The starting design is a 92-residue helical minibinder that lays its second and third helices against a helical surface of ATP synthase subunit delta from Gluconacetobacter diazotrophicus.

Target: MERPTVVSGGTTTISIASVANGLPGRYATALYELAADRWLLNEVLPQAEALRGLIDGNADFRALLSDRTLDIKDITRALLAVLDAQGFGATIRHFVGVIARNRRLSQLPAILDALRAIAAAKRGEEVAEVVSAQPLTDLQRVQLQSRLAEAGYSRVNIQERVDAALLGGLVVRVGARLYDTSLRSRLTRLHHAMKGAA

Starting design: SEEEEEKEEKQFKKNLEFFKEKFEEWLEEQGIDLDDFMSPEDKEELEEMMEEAVEYFMEEYGGDMEEYLKEFDLFLELFKAVFRAEFGDLLQ

Computed backbone of the complex, before any changes:
């Protein structure tokens, strides 16, 4: 009576590992890490979902992904024009362009599926190592958690360490990523630099 | 015209040299020596991938990579991602 084979759907860890392996998984991992490094997960992950939906809902778009008769430069131009018109950001658009030129367009749906699985696995608690010259106040801790959530780390376990030799400022590590500046000074300078770049 | 083709080919070679320089700097920072794990065929494939990336960049920005450093930075990061995806098994 027992169903010995109906399994893969019931074990999320197995499904994630299976999808994260192989070429689509390697592309998805690399895109995830790039977005995390640039603090763009909150932009890239929703856009990847939107792109996956565009593929499912648009037969003409799917035809471009599998077309073998058109010049790849023309296919790439058409795809990027659609993505631009739909409001996709530079990271997603140029990711599609680069994989198109590397003849991996047929992998795009699988890459996006793998990215969803990786993102779901990462929605488990992330650990942020924080080094500061003095213990963080409760207000500073809340502000740090809010900034991390805006960057796409909505569930973060902060592990604090005090190092007076830091002289002032804040070092934040999430995984292999390092963010090194005072929280107050960085927020102020980042806002001004973005406005002044225009 | 023949003048425009020569200009584009010169720009392509300049951009390719710049791109290769920055990618090789990154490889050194990571402690990656391609000779340790890539066959001649893999290296040829990587060269072709770099050429396609430069052509794509020139089609999108129409110019000198050194004049578009912000865009180049994103582009180089995307190429590193593709490199890890295509050759990541060899790096283990």
């Amino acid at each position: 009576m027992e169903r010995p084979t109906v399994v893969s759907g019931g074990t999320t860890t197995i499904s994630i590992a299976s999808v994260a392996n192989g070429l689509p998984g390697r592309y998805a991992t690399a895109l995830y890490e790039l977005a995390a490094d640039r603090w763009l997960l909150n932009e890239v992950l929703p856009q990847a979902e939107a792109l996956r939906g565009l593929i499912d809902g648009n037969a003409d778009f799917r035809a471009l992904l599998s077309d073998r008769t058109l010049d790849i430069k023309d296919i790439t131009r058409a795809l990027l024009a659609v993505l631009d018109a739909q409001g996709f950001g530079a990271t997603i658009r140029h990711f599609v362009g680069v994989i198109a030129r590397n003849r991996r367009l047929s992998q795009l749906p699988a890459i996006l599926d793998a990215l969803r699985a990786i993102a779901a696995a990462k929605r488990g608690e992330e650990v942020a190592e924080v080094v500061s010259a003095q213990p963080l106040t409760d207000l500073q801790r809340v502000q740090l958690q809010s900034r991390l959530a805006e960057a796409g780390y909505s569930r973060v376990n902060i592990q604090e360490r005090v190092d007076a030799a830091l002289l002032g400022g804040l070092v934040v590590r999430v995984g292999a990523r390092l963010y090194d500046t005072s929280l107050r000074s960085r927020l102020t300078r980042l806002h001004h630099a973005m406005k002044g770049a225009a | 015209s023949e003048e425009e083709e020569e200009k584009e080919e010169k720009q392509f070679k300049k951009n390719l040299e710049f791109f290769k320089e920055k990618f090789e700097e990154w490889l050194e920072e990571q402690g990656i020596d391609l000779d340790d794990f890539m066959s001649p065929e893999d290296k040829e494939e990587l060269e072709e991938m770099m050429e396609e990336a430069v052509e794509y960049f020139m089609e999108e920005y129409g110019g000198d990579m050194e004049e578009y450093l912000k865009e180049f930075d994103l582009f180089l990061e995307l190429f590193k991602a593709v490199f890890r995806a295509e050759f990541g098994d060899l790096l283990q």

On binder helix 2, Tyr56 nestles against the target while glutamates pair with target Lys73 and Arg101. Helix 3 covers a largely hydrophobic patch including target Tyr27, Ala30, Leu34 and Phe95.

All structures and outcomes here are computed, not measured. Each variant mutates the template, the best binder so far, and is compared with it.

## Variant 1: Tyr56→Gln + Glu59→Gln

Binder Tyr56 touches target Thr76, Leu80, His94, Gly97, Val98 and Arg101; Glu59 salt-bridges to that arginine. The effect on binding: a large predicted impairment. Gln56 loses much of the ring's packing, and Gln59 trades the salt bridge for a hydrogen bond. Either loss could be responsible.

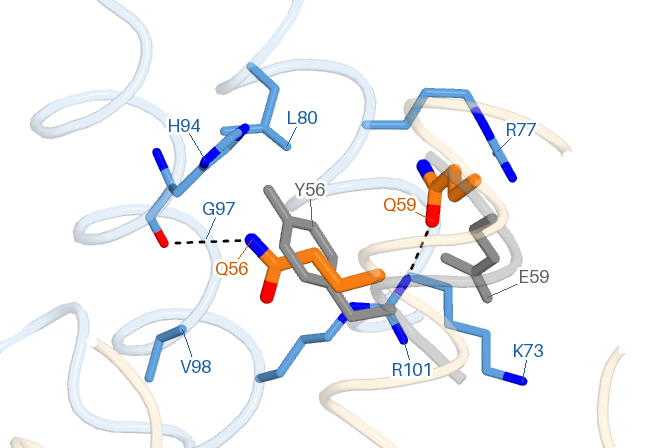
Tyr56→Gln + Glu59→Gln, with old side chains gray, new ones orange, and target residues, including His94 and Arg101, blue. These views use one predicted model apiece and draw its polar contacts as dashes; some don't hold up in repeat predictions, and the text doesn't count them.

## Variant 2: Leu78→His + Ala81→Leu

Binder Leu78 rests on target Leu34, His94 and Phe95, and Ala81 on target Ala30. Predicted affinity after these mutations: greatly reduced. The binder adopts another pose, with His78 against target Ala164 and Leu81 making no lasting contact. Added polarity, added bulk or both probably spoil the original fit.

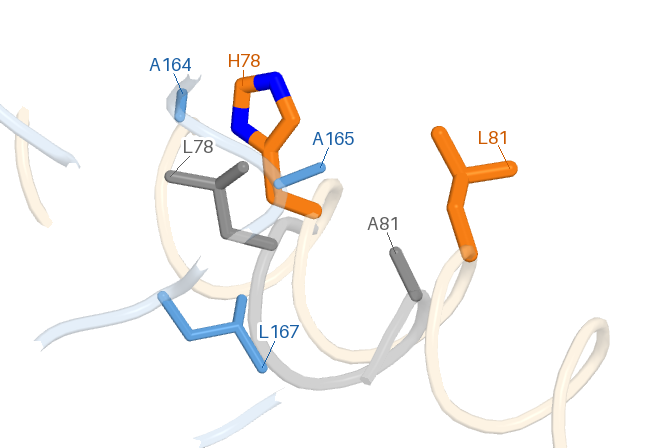
Leu78→His + Ala81→Leu near target Ala164, Ala165 and Leu167, with the old binder overlaid on the new pose.

## Variant 3: Glu59→Tyr + Glu60→Val

Binder Glu59 pairs with target Arg101, while Glu60 leans on target His94. With these substitutions, modelled binding drops. Val60 keeps its neighbour, but Tyr59 lies against target Arg77 instead. The lost charge pair is a plausible cause, though valine may contribute.

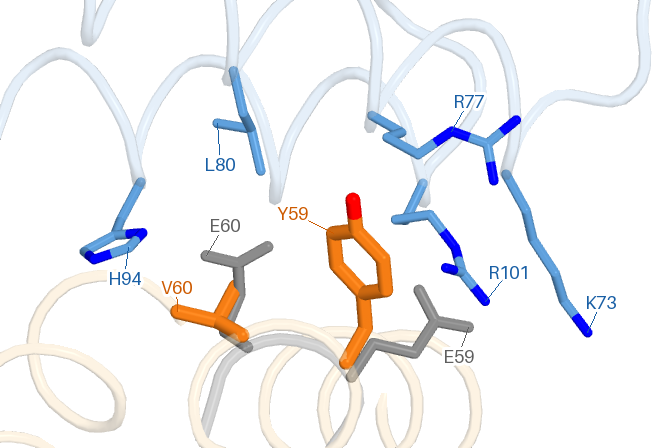
Glu59→Tyr + Glu60→Val beside target Arg77, His94 and Arg101.

## Variant 4: Glu77→Asp + Leu90→Ala

On helix 3, Glu77 touches target Leu34; Leu90 has no lasting target contact. In this binder, the pair boosts predicted binding, giving a new template. Asp77 keeps its packing and adds a salt bridge to target Arg38, while Ala90 stays off the interface. The bridge may help, but neither mutation is tested alone.

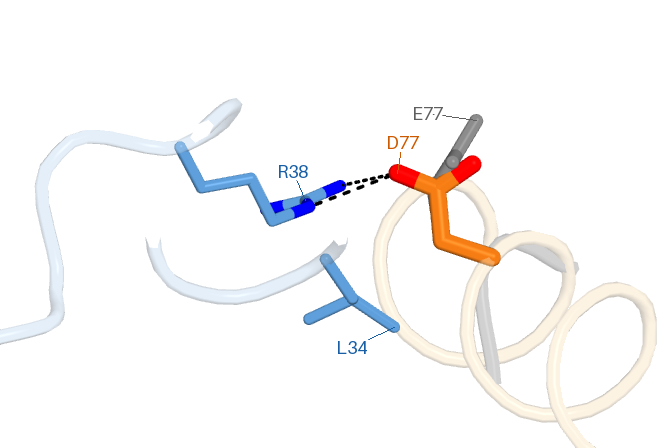
Glu77→Asp beside target Leu34 and Arg38.

## Variant 5: Glu59→Asp + Arg84→Lys

Binder Glu59 pairs with target Arg101, and Arg84 has no regular target partner. I'd call these mutations neutral for predicted binding, so the template stays. Asp59 bridges to target Arg77 and Arg101, and Lys84 touches target Ile14. Both swaps preserve charge, which probably explains the tolerance.

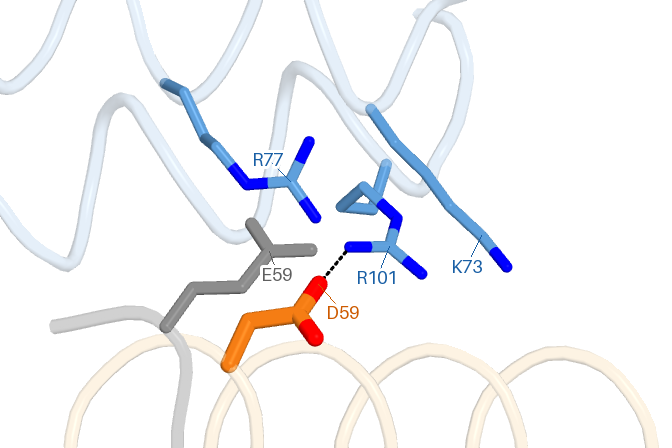
Glu59→Asp among target Lys73, Arg77 and Arg101.

## Variant 6: Tyr56→Leu + Asp77→Glu

Binder Tyr56 spans two target helices, and Asp77 pairs with target Arg38. With both replaced, the target is expected to find the binder a looser partner. Leu56 reaches only target Gly97 and Val98, losing the hydrogen bond to His94, and Glu77 loses the salt bridge. Hydrophobicity alone may not replace tyrosine's reach and hydroxyl, although the second mutation clouds that inference.

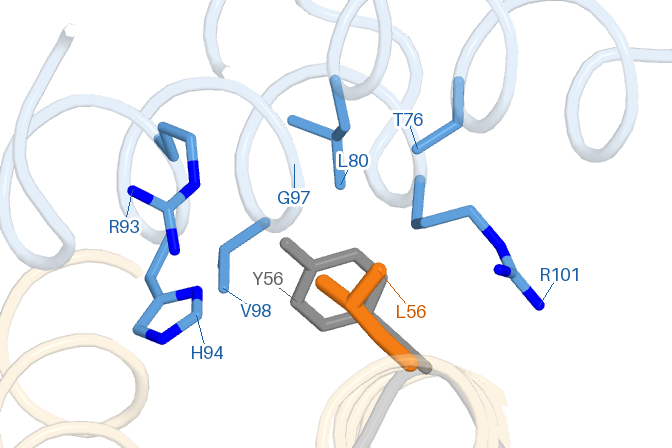
Tyr56→Leu among target Thr76, Leu80, His94, Gly97 and Val98.

## Variant 7: Glu60→His + Tyr61→His

Both helix 2 residues touch target His94, Tyr61 also through a hydrogen bond. The computed effect on binding: probable impairment. His60 shifts to target Leu80, and His61 keeps only the hydrogen bond. Thinner packing around target His94 may be the cost.

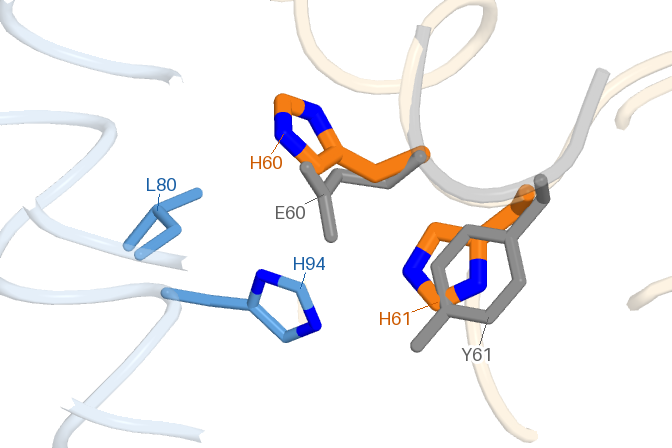
Glu60→His + Tyr61→His beside target Leu80 and His94.

## Variant 8: Glu55→Gln + Asp89→Trp

Binder Glu55 bridges to target Lys73 and Arg101, and Asp89 to target Arg26. Predicted affinity afterwards: essentially unchanged, and the template stays. Gln55 hydrogen-bonds to target Arg101, while Trp89 finds no stable partner. These salt bridges seem dispensable, perhaps because water competes for the charges.

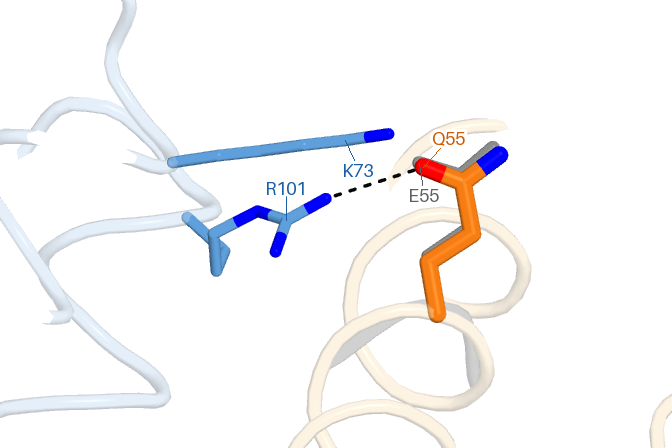
Glu55→Gln near target Lys73 and Arg101, with the old binder overlaid on the new pose.

## Variant 9: Ala53→Met + Asp89→Glu

Ala53, on helix 2, makes no consistent target contact; Asp89 pairs with target Arg26. With these mutations, modelled binding rises, and the variant becomes the template. Met53 reaches target Val98, as binder Leu78 now does, while Glu89 only grazes target Arg26. Added hydrophobic packing is a plausible reason, though the gain belongs to the pair.

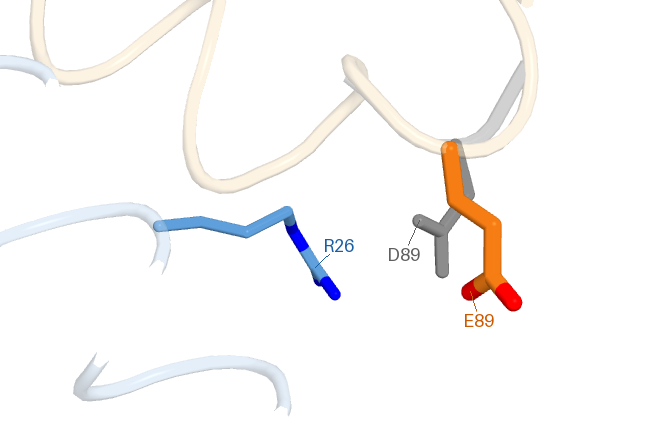
Asp89→Glu beside target Arg26.

## Variant 10: Glu59→Asp + Ala81→Val + Val82→Ala + Ala85→Gly

Binder Glu59 pairs with target Lys73 and Arg101. On helix 3, Ala81 touches target Ala30, Val82 target Tyr27, and Ala85 target Arg26 and Tyr27. In this binder, the set slightly boosts predicted binding and is carried forward.

Val81 extends its contacts to target Leu31, Leu34 and Phe95. Asp59 retains target Arg101, Ala82 retains target Tyr27, and Gly85 keeps only a backbone hydrogen bond to target Arg26. Binder Arg84 also gains a bridge to target Glu33. Fuller packing may narrowly outweigh the losses, but no mutation is isolated.

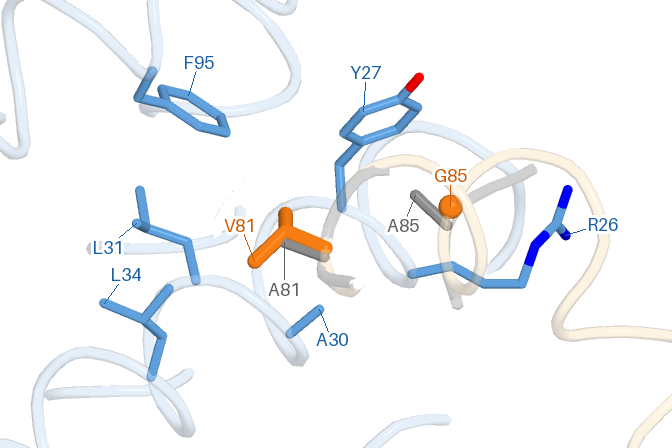
Ala81→Val + Ala85→Gly near target Arg26, Ala30, Leu34 and Phe95, with the old binder overlaid on the new pose.

## Variant 11: Asp59→Tyr + Leu74→Glu

Binder Asp59 pairs with target Arg101, and Leu74 lies against target Arg38 and Ala90. I'd call this variant a heavy loser for predicted binding. Tyr59 turns to target Arg77, and Glu74 to target His94, which loses its hydrogen bond with binder Tyr56. Removing a salt bridge and putting charge at a hydrophobic position could both hurt.

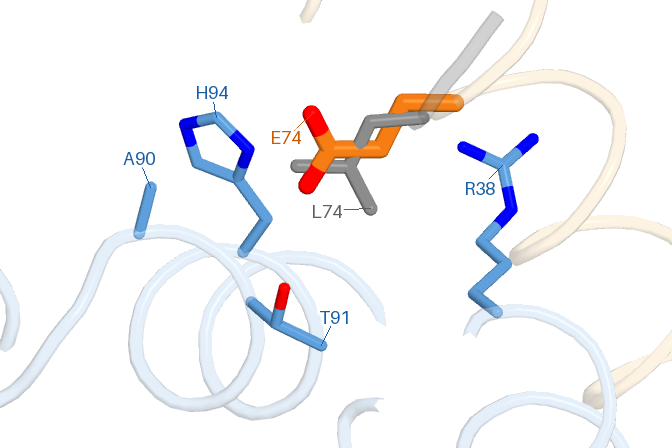
Leu74→Glu among target Arg38, Ala90, Thr91 and His94.

## Variant 12: Glu21→Ile + Glu60→Asn

Glu21, on binder helix 1, is off the interface; Glu60 rests on target His94. With these changes, the target is predicted to find a looser partner. Ile21 remains out of contact, and Asn60 merely brushes target Leu80 and His94. The shorter side chain may pack less well, though an indirect effect from helix 1 is possible.

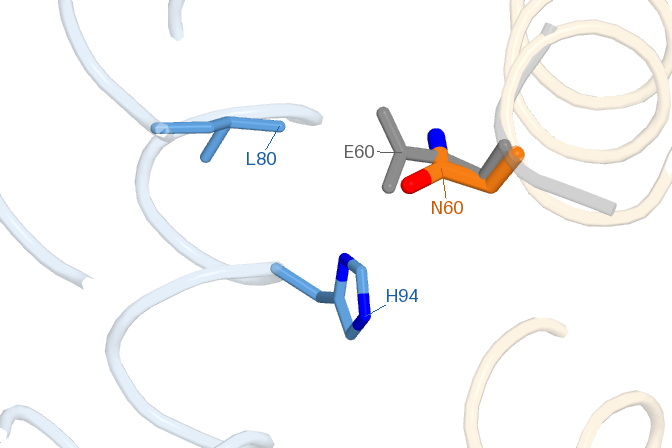
Glu60→Asn beside target Leu80 and His94.

## Variant 13: Asp77→Glu + Glu89→Asp

These binder acids pair with target Arg38 and Arg26, respectively. The predicted effect: probably a wash, leaving the template in place. Both new residues touch their arginines without forming salt bridges. Neither bridge seems essential here, which cautions against crediting variant 4 to a bridge alone.

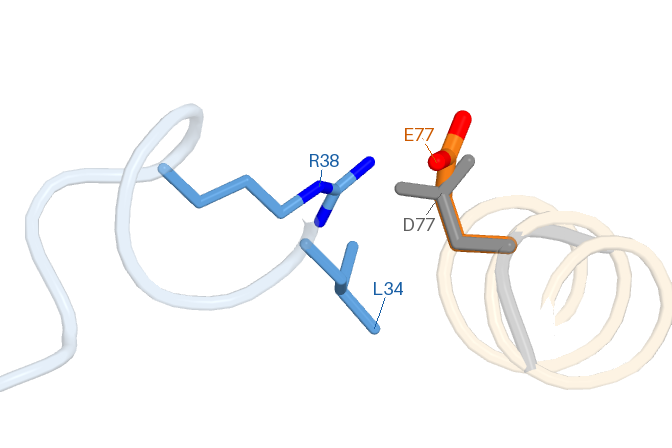
Asp77→Glu beside target Leu34 and Arg38.

## Variant 14: Met53→Leu + Val81→Ala + Arg84→Tyr + Glu89→Asp

Binder Met53 touches target Val98, and Val81 the patch around target Leu34; Arg84 and Glu89 pair with target Glu33 and Arg26. Computed affinity after these mutations: about unchanged, so none is kept. Leu53 and Asp89 make only faint contact, and Ala81 retains just target Ala30. Tyr84 lies on target Arg26 and Ala30 and adds a backbone hydrogen bond to that arginine, possibly offsetting the losses.

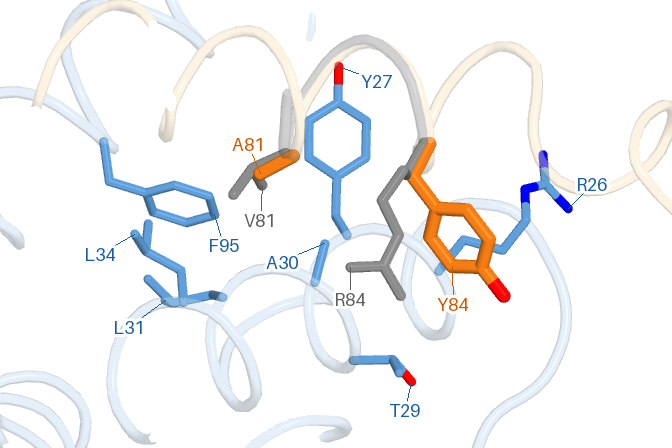
Val81→Ala + Arg84→Tyr near target Arg26, Ala30, Leu34 and Phe95.

## What this target wants

The overall best is variant 10, predicted to bind far better than the start. It carries Ala53→Met + Glu59→Asp + Glu77→Asp + Ala81→Val + Val82→Ala + Ala85→Gly + Asp89→Glu + Leu90→Ala.

Final design: SEEEEEKEEKQFKKNLEFFKEKFEEWLEEQGIDLDDFMSPEDKEELEEMMEEMVEYFMDEYGGDMEEYLKEFDLFLDLFKVAFRGEFGEALQ

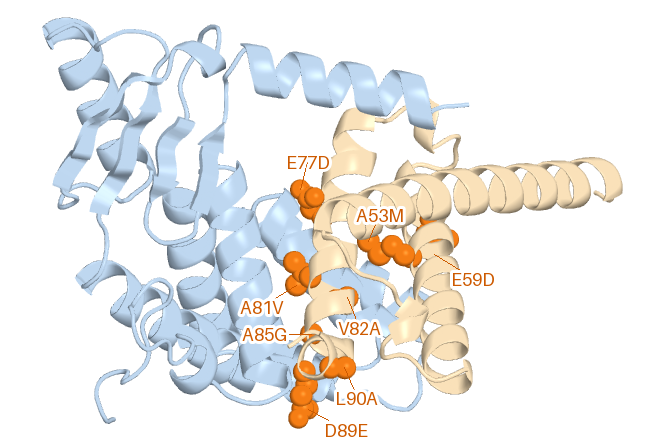
The final complex, with the target pale blue, the binder pale orange, and side chains that differ from the start as orange spheres.

Because mutations always come in groups, the preferences at each position are inferences. The predictions favor a hydrophobic centre: binder Tyr56 against target His94, Gly97 and Val98, Leu78 against target Leu34 and Phe95, and Leu74 beside target Ala90. They also favor a sizeable nonpolar residue at binder position 53 and a small one, valine or alanine, at 81.

Around that centre, they favor an acid at binder position 59 facing target Arg101, with Glu60 and Tyr61 retained near target His94. Salt bridges from binder positions 55, 77, 84 and 89 appear negotiable. The changes to avoid are replacing Tyr56 or Glu60, putting tyrosine at 59, and introducing polar side chains at 74 or 78, particularly with extra bulk at 81.